# Side-chain changes in a minibinder against an anti-sigma factor antagonist

The target was a bacterial anti-sigma factor antagonist. Its site was a largely helical surface, with a nonpolar patch bordered by charged residues.

Target sequence: MAGVEISIKMDGQIGIIAVAGSVDAHTVGDFDKKLKEVLAKTKSIIIDVAALEYIATAGLGALMASFNEVKKGGGNIILAGMSDKVKKVFDTMGFSKVFKIVGSVPEAKSAL

Starting 64-residue binder: MTVEEYVKQGKIKEAIEKAKEEIKALGNDKEAKLEYFLKLMSFAKNREDMKAFTEVYAEALKSQ

Predicted complex (target, then binder):
Amino acid sequence: MAGVEISIKMDGQIGIIAVAGSVDAHTVGDFDKKLKEVLAKTKSIIIDVAALEYIATAGLGALMASFNEVKKGGGNIILAGMSDKVKKVFDTMGFSKVFKIVGSVPEAKSAL
Amino acid sequence: MTVEEYVKQGKIKEAIEKAKEEIKALGNDKEAKLEYFLKLMSFAKNREDMKAFTEVYAEALKSQ
């Protein structure tokens, strides 16, 4: 069974969340908790999804809730390193029009 | 009563049911559904409501 590894690093005012594995019914609680932890610290967020293999609707819900909260505070969430597989999910949901998606964390830092 | 009015009154179950009806009425217009979904997110009072509205949107995209 696939799990999720989530790490948080602060680089100045930028919160970098790296997500590895799968965000599904078993792991979405951990993902949501980590998102809330970073939101409490900053409105400038990068989610490094280079190792993200799968994200279910519940994970997309947590992500959208976080995005809405950040935007209300004048910040942003940028997604970095998204695989083609996950990108297709975002395209299908229309979320590629909502989120800025870039190739790498350094590129994301430049875009914040 | 509108979705926004239900949310303001704390009637979240009613808000969700009304949102399901309104987004279904948009048919297979994916751009309109996305715009409607983003409007729902602007009404939401808390994180749990936002997550619930995302589920409504996801289901509406499946039922073309």
């Amino acid at each position: 069974m696939a799990g999720v590894e989530i790490s948080i690093k602060m680089d100045g005012q930028i919160g970098i969340i790296a997500v590895a594995g799968s965000v599904d019914a078993h792991t979405v609680g951990d993902f949501d908790k980590k998102l809330k932890e970073v939101l409490a610290k900053t409105k400038s967020i990068i989610i490094d999804v280079a190792a993200l293999e799968y994200i279910a609707t519940a994970g997309l819900g947590a992500l959208m809730a976080s995005f809405n909260e950040v935007k209300k505070g004048g910040g942003n969430i940028i997604l970095a390193g998204m695989s083609d597989k996950v990108k297709k999910v975002f395209d299908t949901m229309g979320f590629s029009k909502v989120f800025k998606i870039v190739g790498s964390v350094p590129e994301a830092k430049s875009a914040l | 009563m509108t979705v926004e009015e239900y949310v303001k009154q704390g009637k979240i179950k009613e808000a969700i049911e009304k949102a399901k009806e309104e987004i279904k009425a948009l048919g297979n217009d994916k751009e309109a559904k996305l715009e409607y979904f983003l409007k729902l997110m602007s009404f939401a009072k808390n994180r749990e409501d936002m997550k619930a509205f995302t589920e409504v949107y996801a289901e509406a995209l499946k039922s073309q």

The binder met the target through its third and fourth helices. All structures and binding outcomes came from prediction, and none from experiment. Each variant changed binder residues in the best design so far and was compared with that design.

## E55P, Y57L and L61Q

In helix 4, E55 touched target T57, and L61 touched target M93. Y57 lay against target M93 and F95, hydrogen-bonding to the M93 backbone. The changes were predicted to destabilize the complex greatly. L57 and Q61 found contacts, but the backbone bond disappeared and P55 had no steady partner. Proline may also have strained the helix.

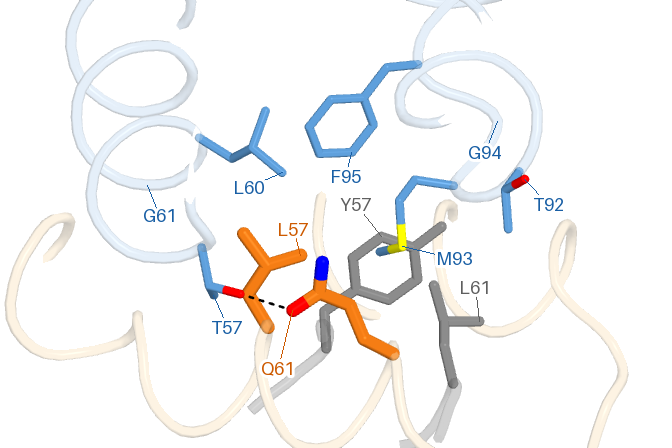
Y57L and L61Q near target T57, M93 and F95, with old side chains gray, new ones orange and target residues blue. These views use one predicted model apiece and draw its polar contacts as dashes; the text follows the consensus of the predictions, so the two can differ.

## K51V, T54N and A58F

Along helix 4, K51 formed a salt bridge with target D32, T54 touched target G61, and A58 met target T57 and M93. This variant was predicted to destabilize the complex. N54 bonded to the target G61 backbone and F58 reached more nonpolar surface, but V51 lost the salt bridge, which may have outweighed those gains.

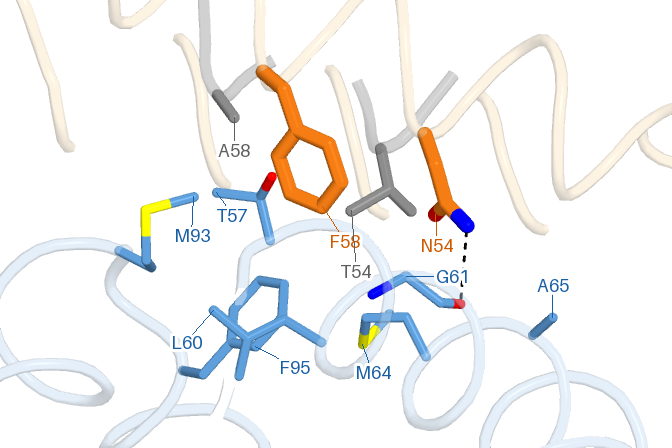
A58F and T54N beside target L60, G61 and F95.

## A25K, F43W and L61I

A25 in helix 2 and F43 in helix 3 had no stable target contacts, while L61 rested on target M93. Together the changes were predicted to stabilize the complex, and all were carried forward. I61 touched target T92 as well as M93, whereas K25 and W43 stayed off the interface. The added packing may have helped, but no change was tested alone.

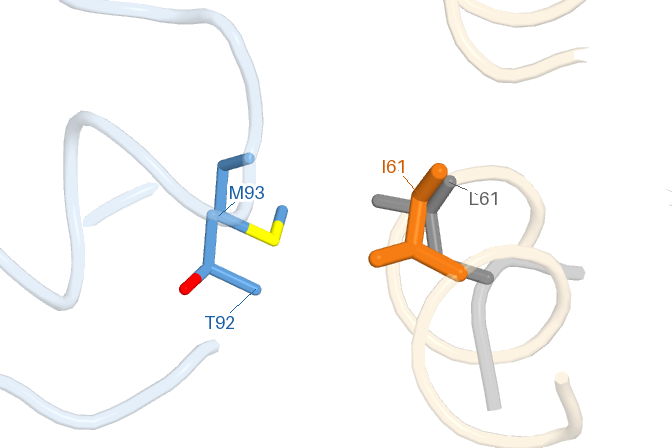
L61I beside target T92 and M93.

## Q9A, M41I and T54V

Q9 in helix 1 lacked a target partner, M41 in helix 3 touched target M64 and N68, and T54 met target G61. The prediction was a less stable complex. I41 kept the same partners and V54 added target L60 and M64, so the contacts did not explain the loss.

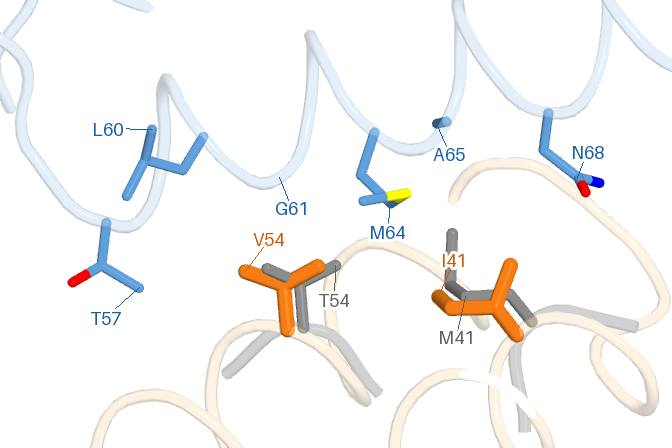
T54V and M41I near target L60, G61, M64 and N68.

## M41I, M50V and T54V

The same changes at 41 and 54 were paired with one at M50, which lay in helix 4 against target A65 and N68. This combination was predicted to stabilize the complex and became the best design so far. V50 contacted target M64 and A65, joining binder I41 and V54 around M64. A shorter residue at 50 plausibly let this cluster settle, although the preceding variant also differed by carrying Q9A.

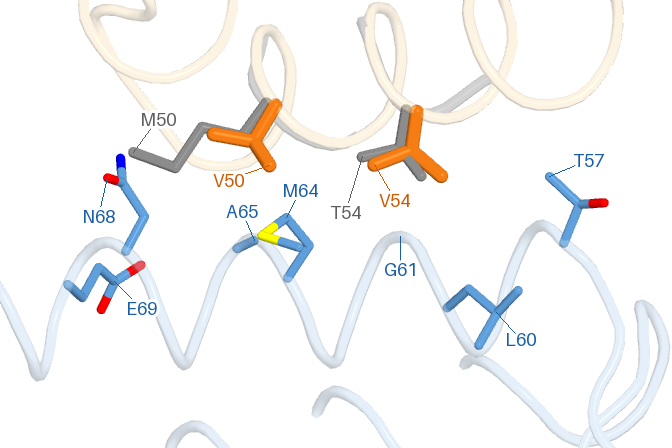
M50V and T54V near target G61, M64 and A65.

## F37W, R47L and Y57K

F37 in helix 3 touched target M64 and F95, and Y57 held target M93 and F95. R47 in helix 4 formed salt bridges with target D32 and E69 and hydrogen bonds with target S66 and the A62 backbone. Severe destabilization was predicted. The binder could not be placed reliably, so its new contacts were unknown. Leucine cannot reproduce arginine's polar network, and lysine probably suited the nonpolar patch poorly.

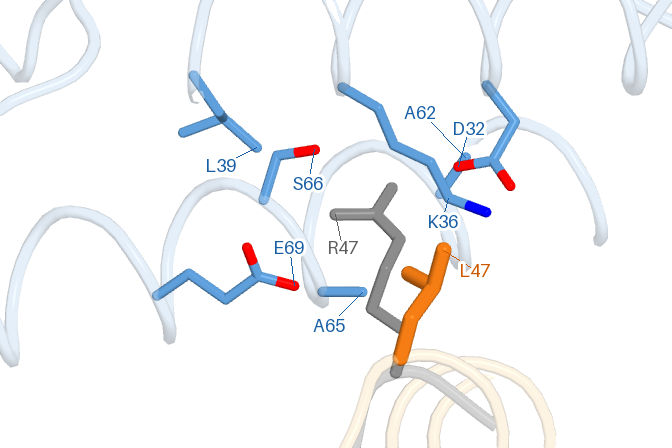
R47L, laid onto the earlier design's pose, near target D32, S66 and E69.

## L34Y, V50L and K51F

L34 in helix 3 touched target loop residue G94, V50 met target M64 and A65, and K51 paired with target D32. The changes were predicted to destabilize the complex. Y34 shifted to target K97 and V98, L50 lost target M64, and binder I41 lost its packing. The loosened cluster and F51's inability to form a salt bridge were both plausible causes.

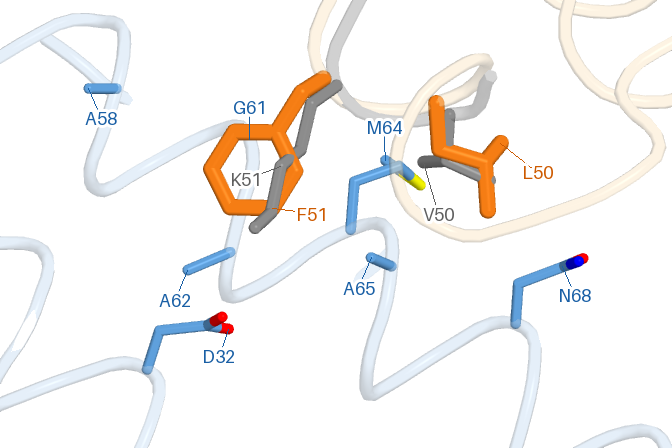
K51F and V50L near target D32, M64 and A65.

## I41M, V50M and I61L

These changes restored starting residues where I41 and V50 flanked target M64 and I61 now only grazed target T92. They were predicted to destabilize the complex sharply. M41 still touched target M64 and L61 met target M93, but M50 traded target M64 for N68. This again suggested that valine fitted position 50 better, without isolating it.

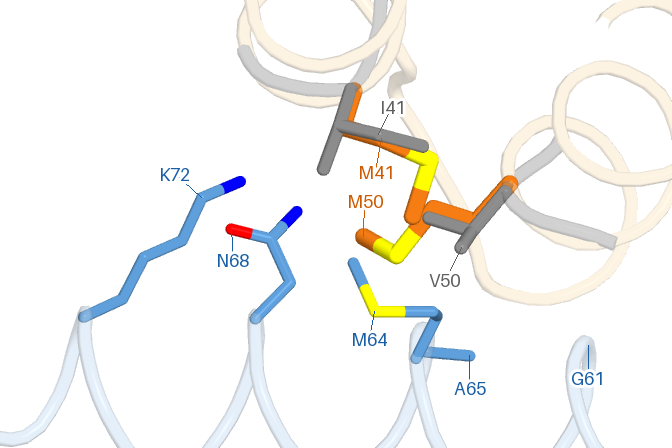
V50M and I41M around target M64, A65 and N68.

## V50Y, Y57F and A58Y

V50 sat against target M64 and A65, Y57 bonded to the target M93 backbone, and A58 touched target T57 and M93. A much less stable complex was predicted. Y50 lost target M64, F57 kept its packing without the hydrogen bond, and Y58 reached no new partner. The missing hydroxyl at 57 and the added bulk may both have contributed.

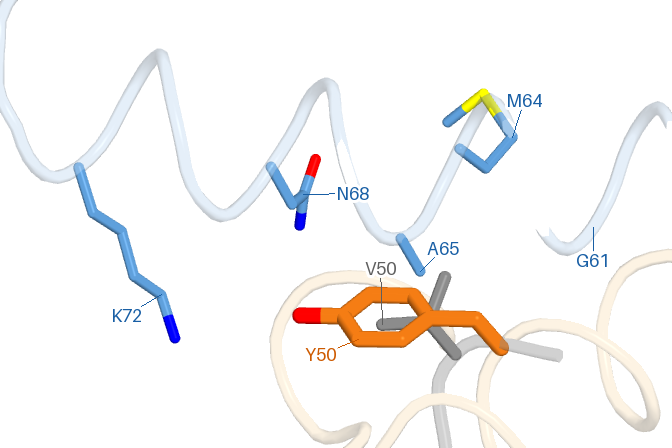
V50Y beside target M64, A65 and N68.

## L34N, R47D and I61N

L34 touched target G94, R47 bridged target D32 and E69, and I61 brushed target T92. This variant was predicted to destabilize the complex greatly, and no trustworthy bound arrangement emerged. Aspartate between two target carboxylates would probably be repelled, and both asparagines removed nonpolar surface.

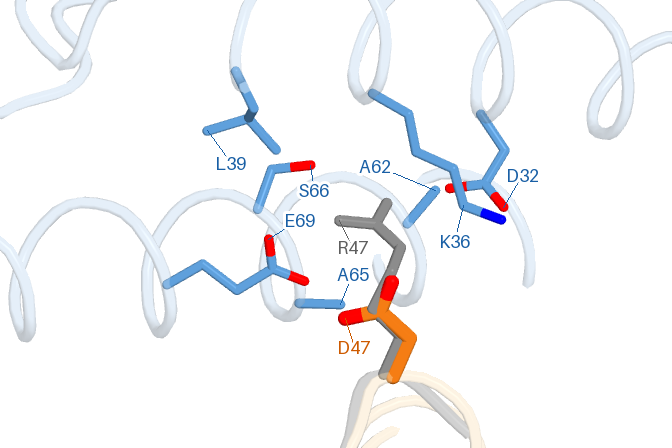
R47D, overlaid on the earlier design's pose, near target D32 and E69.

## L34T, R47Y and Y57F

L34 lay on target G94, R47 paired with target D32 and E69, and Y57 bonded to target M93. A large loss of stability was predicted. Y47 hydrogen-bonded to target D32 and S66, T34 had no lasting contact, and F57 retained only packing against target M93. Neutral hydrogen bonds may have been poor substitutes for salt bridges, though the other losses could also have mattered.

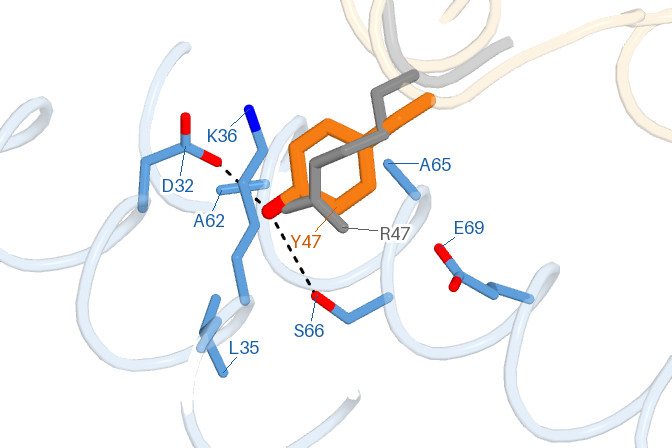
R47Y among target D32, K36, S66 and E69.

## F37Y, E55P and Y57L

F37 touched target M64 and F95, E55 met target T57, and Y57 held target M93 and F95. The set was predicted to destabilize the complex. Y37 lost target F95, P55 disengaged, and L57 left target M93 while gaining T57 and L60. As in the first variant, proline and the missing backbone bond were likely liabilities.

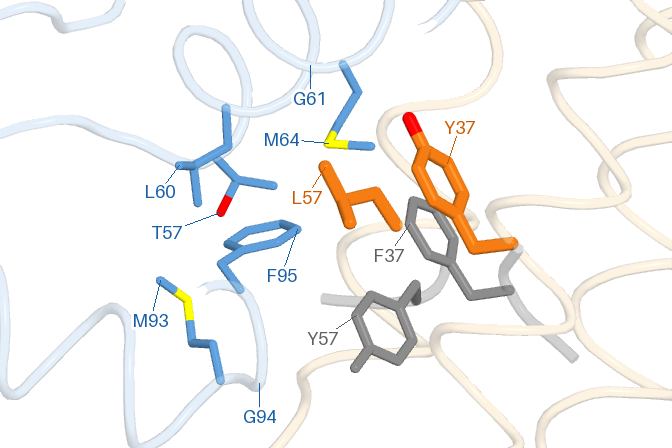
Y57L and F37Y near target M64, M93 and F95.

## K51R, E55M and Y57L

K51 paired with target D32, E55 rested on target T57, and Y57 engaged target M93 and F95. Predicted stability fell. R51 preserved the salt bridge, but M55 had no steady partner and L57 merely touched target M93. The cost therefore seemed more likely to lie at 55 or 57.

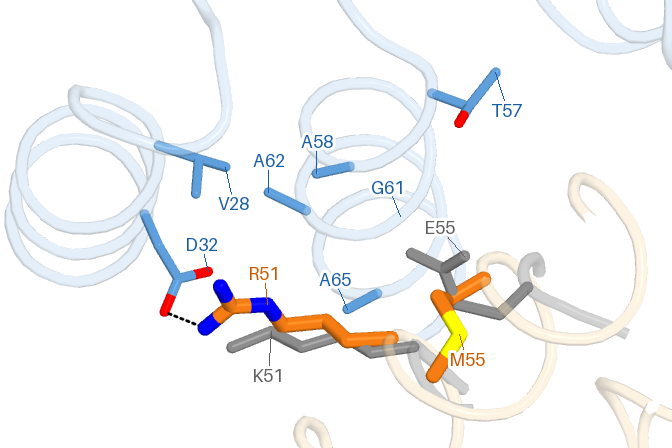
K51R and E55M near target D32, T57 and G61.

## L38K, V50K and V54T

L38 in helix 3 touched target V98, V50 met target M64 and A65, and V54 covered target L60, G61 and M64. These changes were predicted to destabilize the complex. K38 scarcely reached target V98, and T54 kept only target G61. K50 hydrogen-bonded to target N68 but approached target K72. Reduced nonpolar packing and charge repulsion probably contributed.

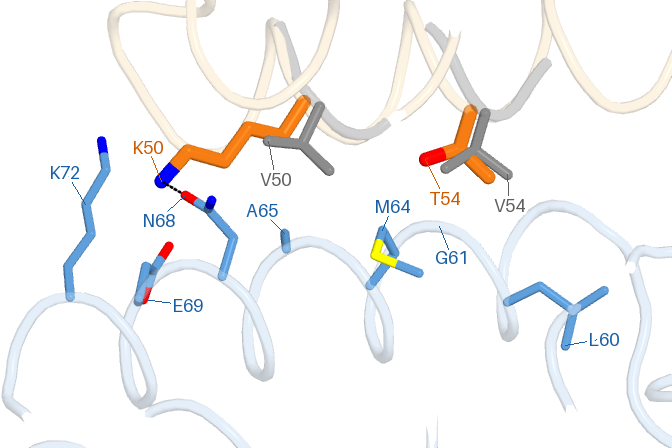
V50K and V54T near target G61, M64, N68 and K72.

## L34E, I41Y and A58H

L34 contacted target G94, I41 target M64 and N68, and A58 target T57 and M93. The complex was predicted to become far less stable. E34 gained a salt bridge with target K97, H58 hydrogen-bonded to target T57, and Y41 kept the same partners. The contacts did not account for the result, though crowding or burial of polar groups might.

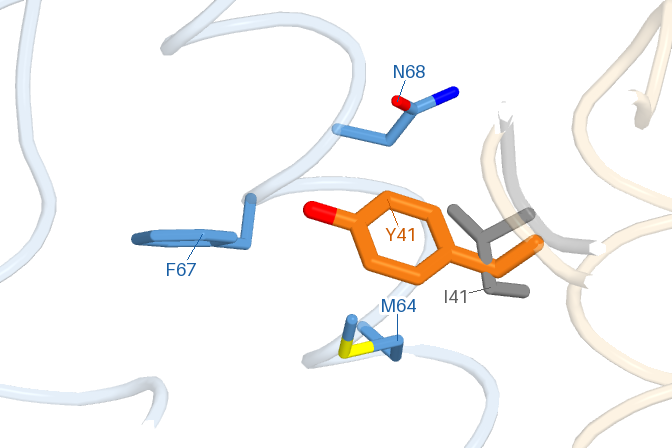
I41Y beside target M64, F67 and N68.

## K51L, E55Q and I61N

K51 formed its salt bridge with target D32, E55 touched target T57, and I61 skimmed target T92. The variant was predicted to destabilize the complex strongly. L51 kept only target G61, Q55 and N61 made marginal contacts, and binder A58 lost target M93. Losing the charge pair probably compounded the thinner packing.

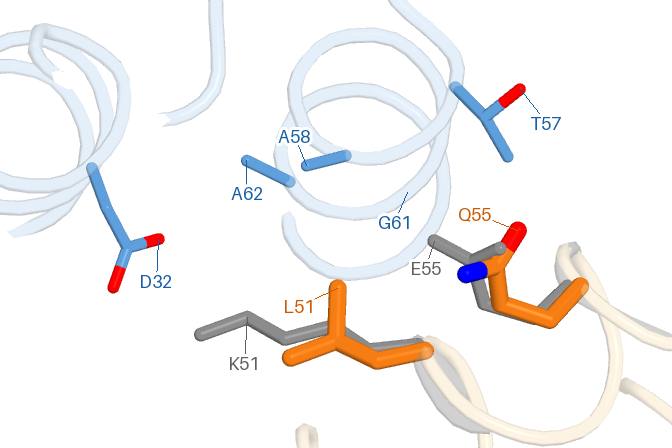
K51L and E55Q near target D32, T57 and G61.

## The final design and what the target favored

The best design overall carried A25K, M41I, F43W, M50V, T54V and L61I. It was predicted to form a far more stable complex than the starting binder, with a confidently modelled interface.

Final sequence: MTVEEYVKQGKIKEAIEKAKEEIKKLGNDKEAKLEYFLKLISWAKNREDVKAFVEVYAEAIKSQ

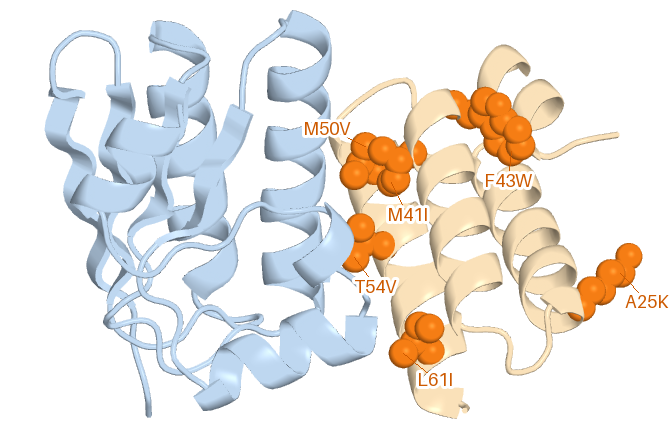
The final complex, with the target pale blue, the binder pale orange and side chains that differ from the start as orange spheres.

Because changes came in groups, preferences at single positions remained inferences. The predictions favored positive charge facing the target's acidic residues, with binder R47 spanning target D32 and E69, and binder K51 also pairing with D32. Around target M64 they favored compact, branched nonpolar side chains, namely binder I41, V50 and V54 in combination. At target M93 and F95 they favored binder Y57, which supplied both a ring for packing and a hydroxyl for the backbone bond. Binder L34, F37, L38 and a small A58 completed the nonpolar face, with E55 against target T57.

The predictions disfavored variants that removed the positive charge at binder position 47 or 51, replaced Y57, enlarged V50 or A58, put proline in helix 4, or made the nonpolar face more polar. Extra contacts alone did not ensure greater predicted stability.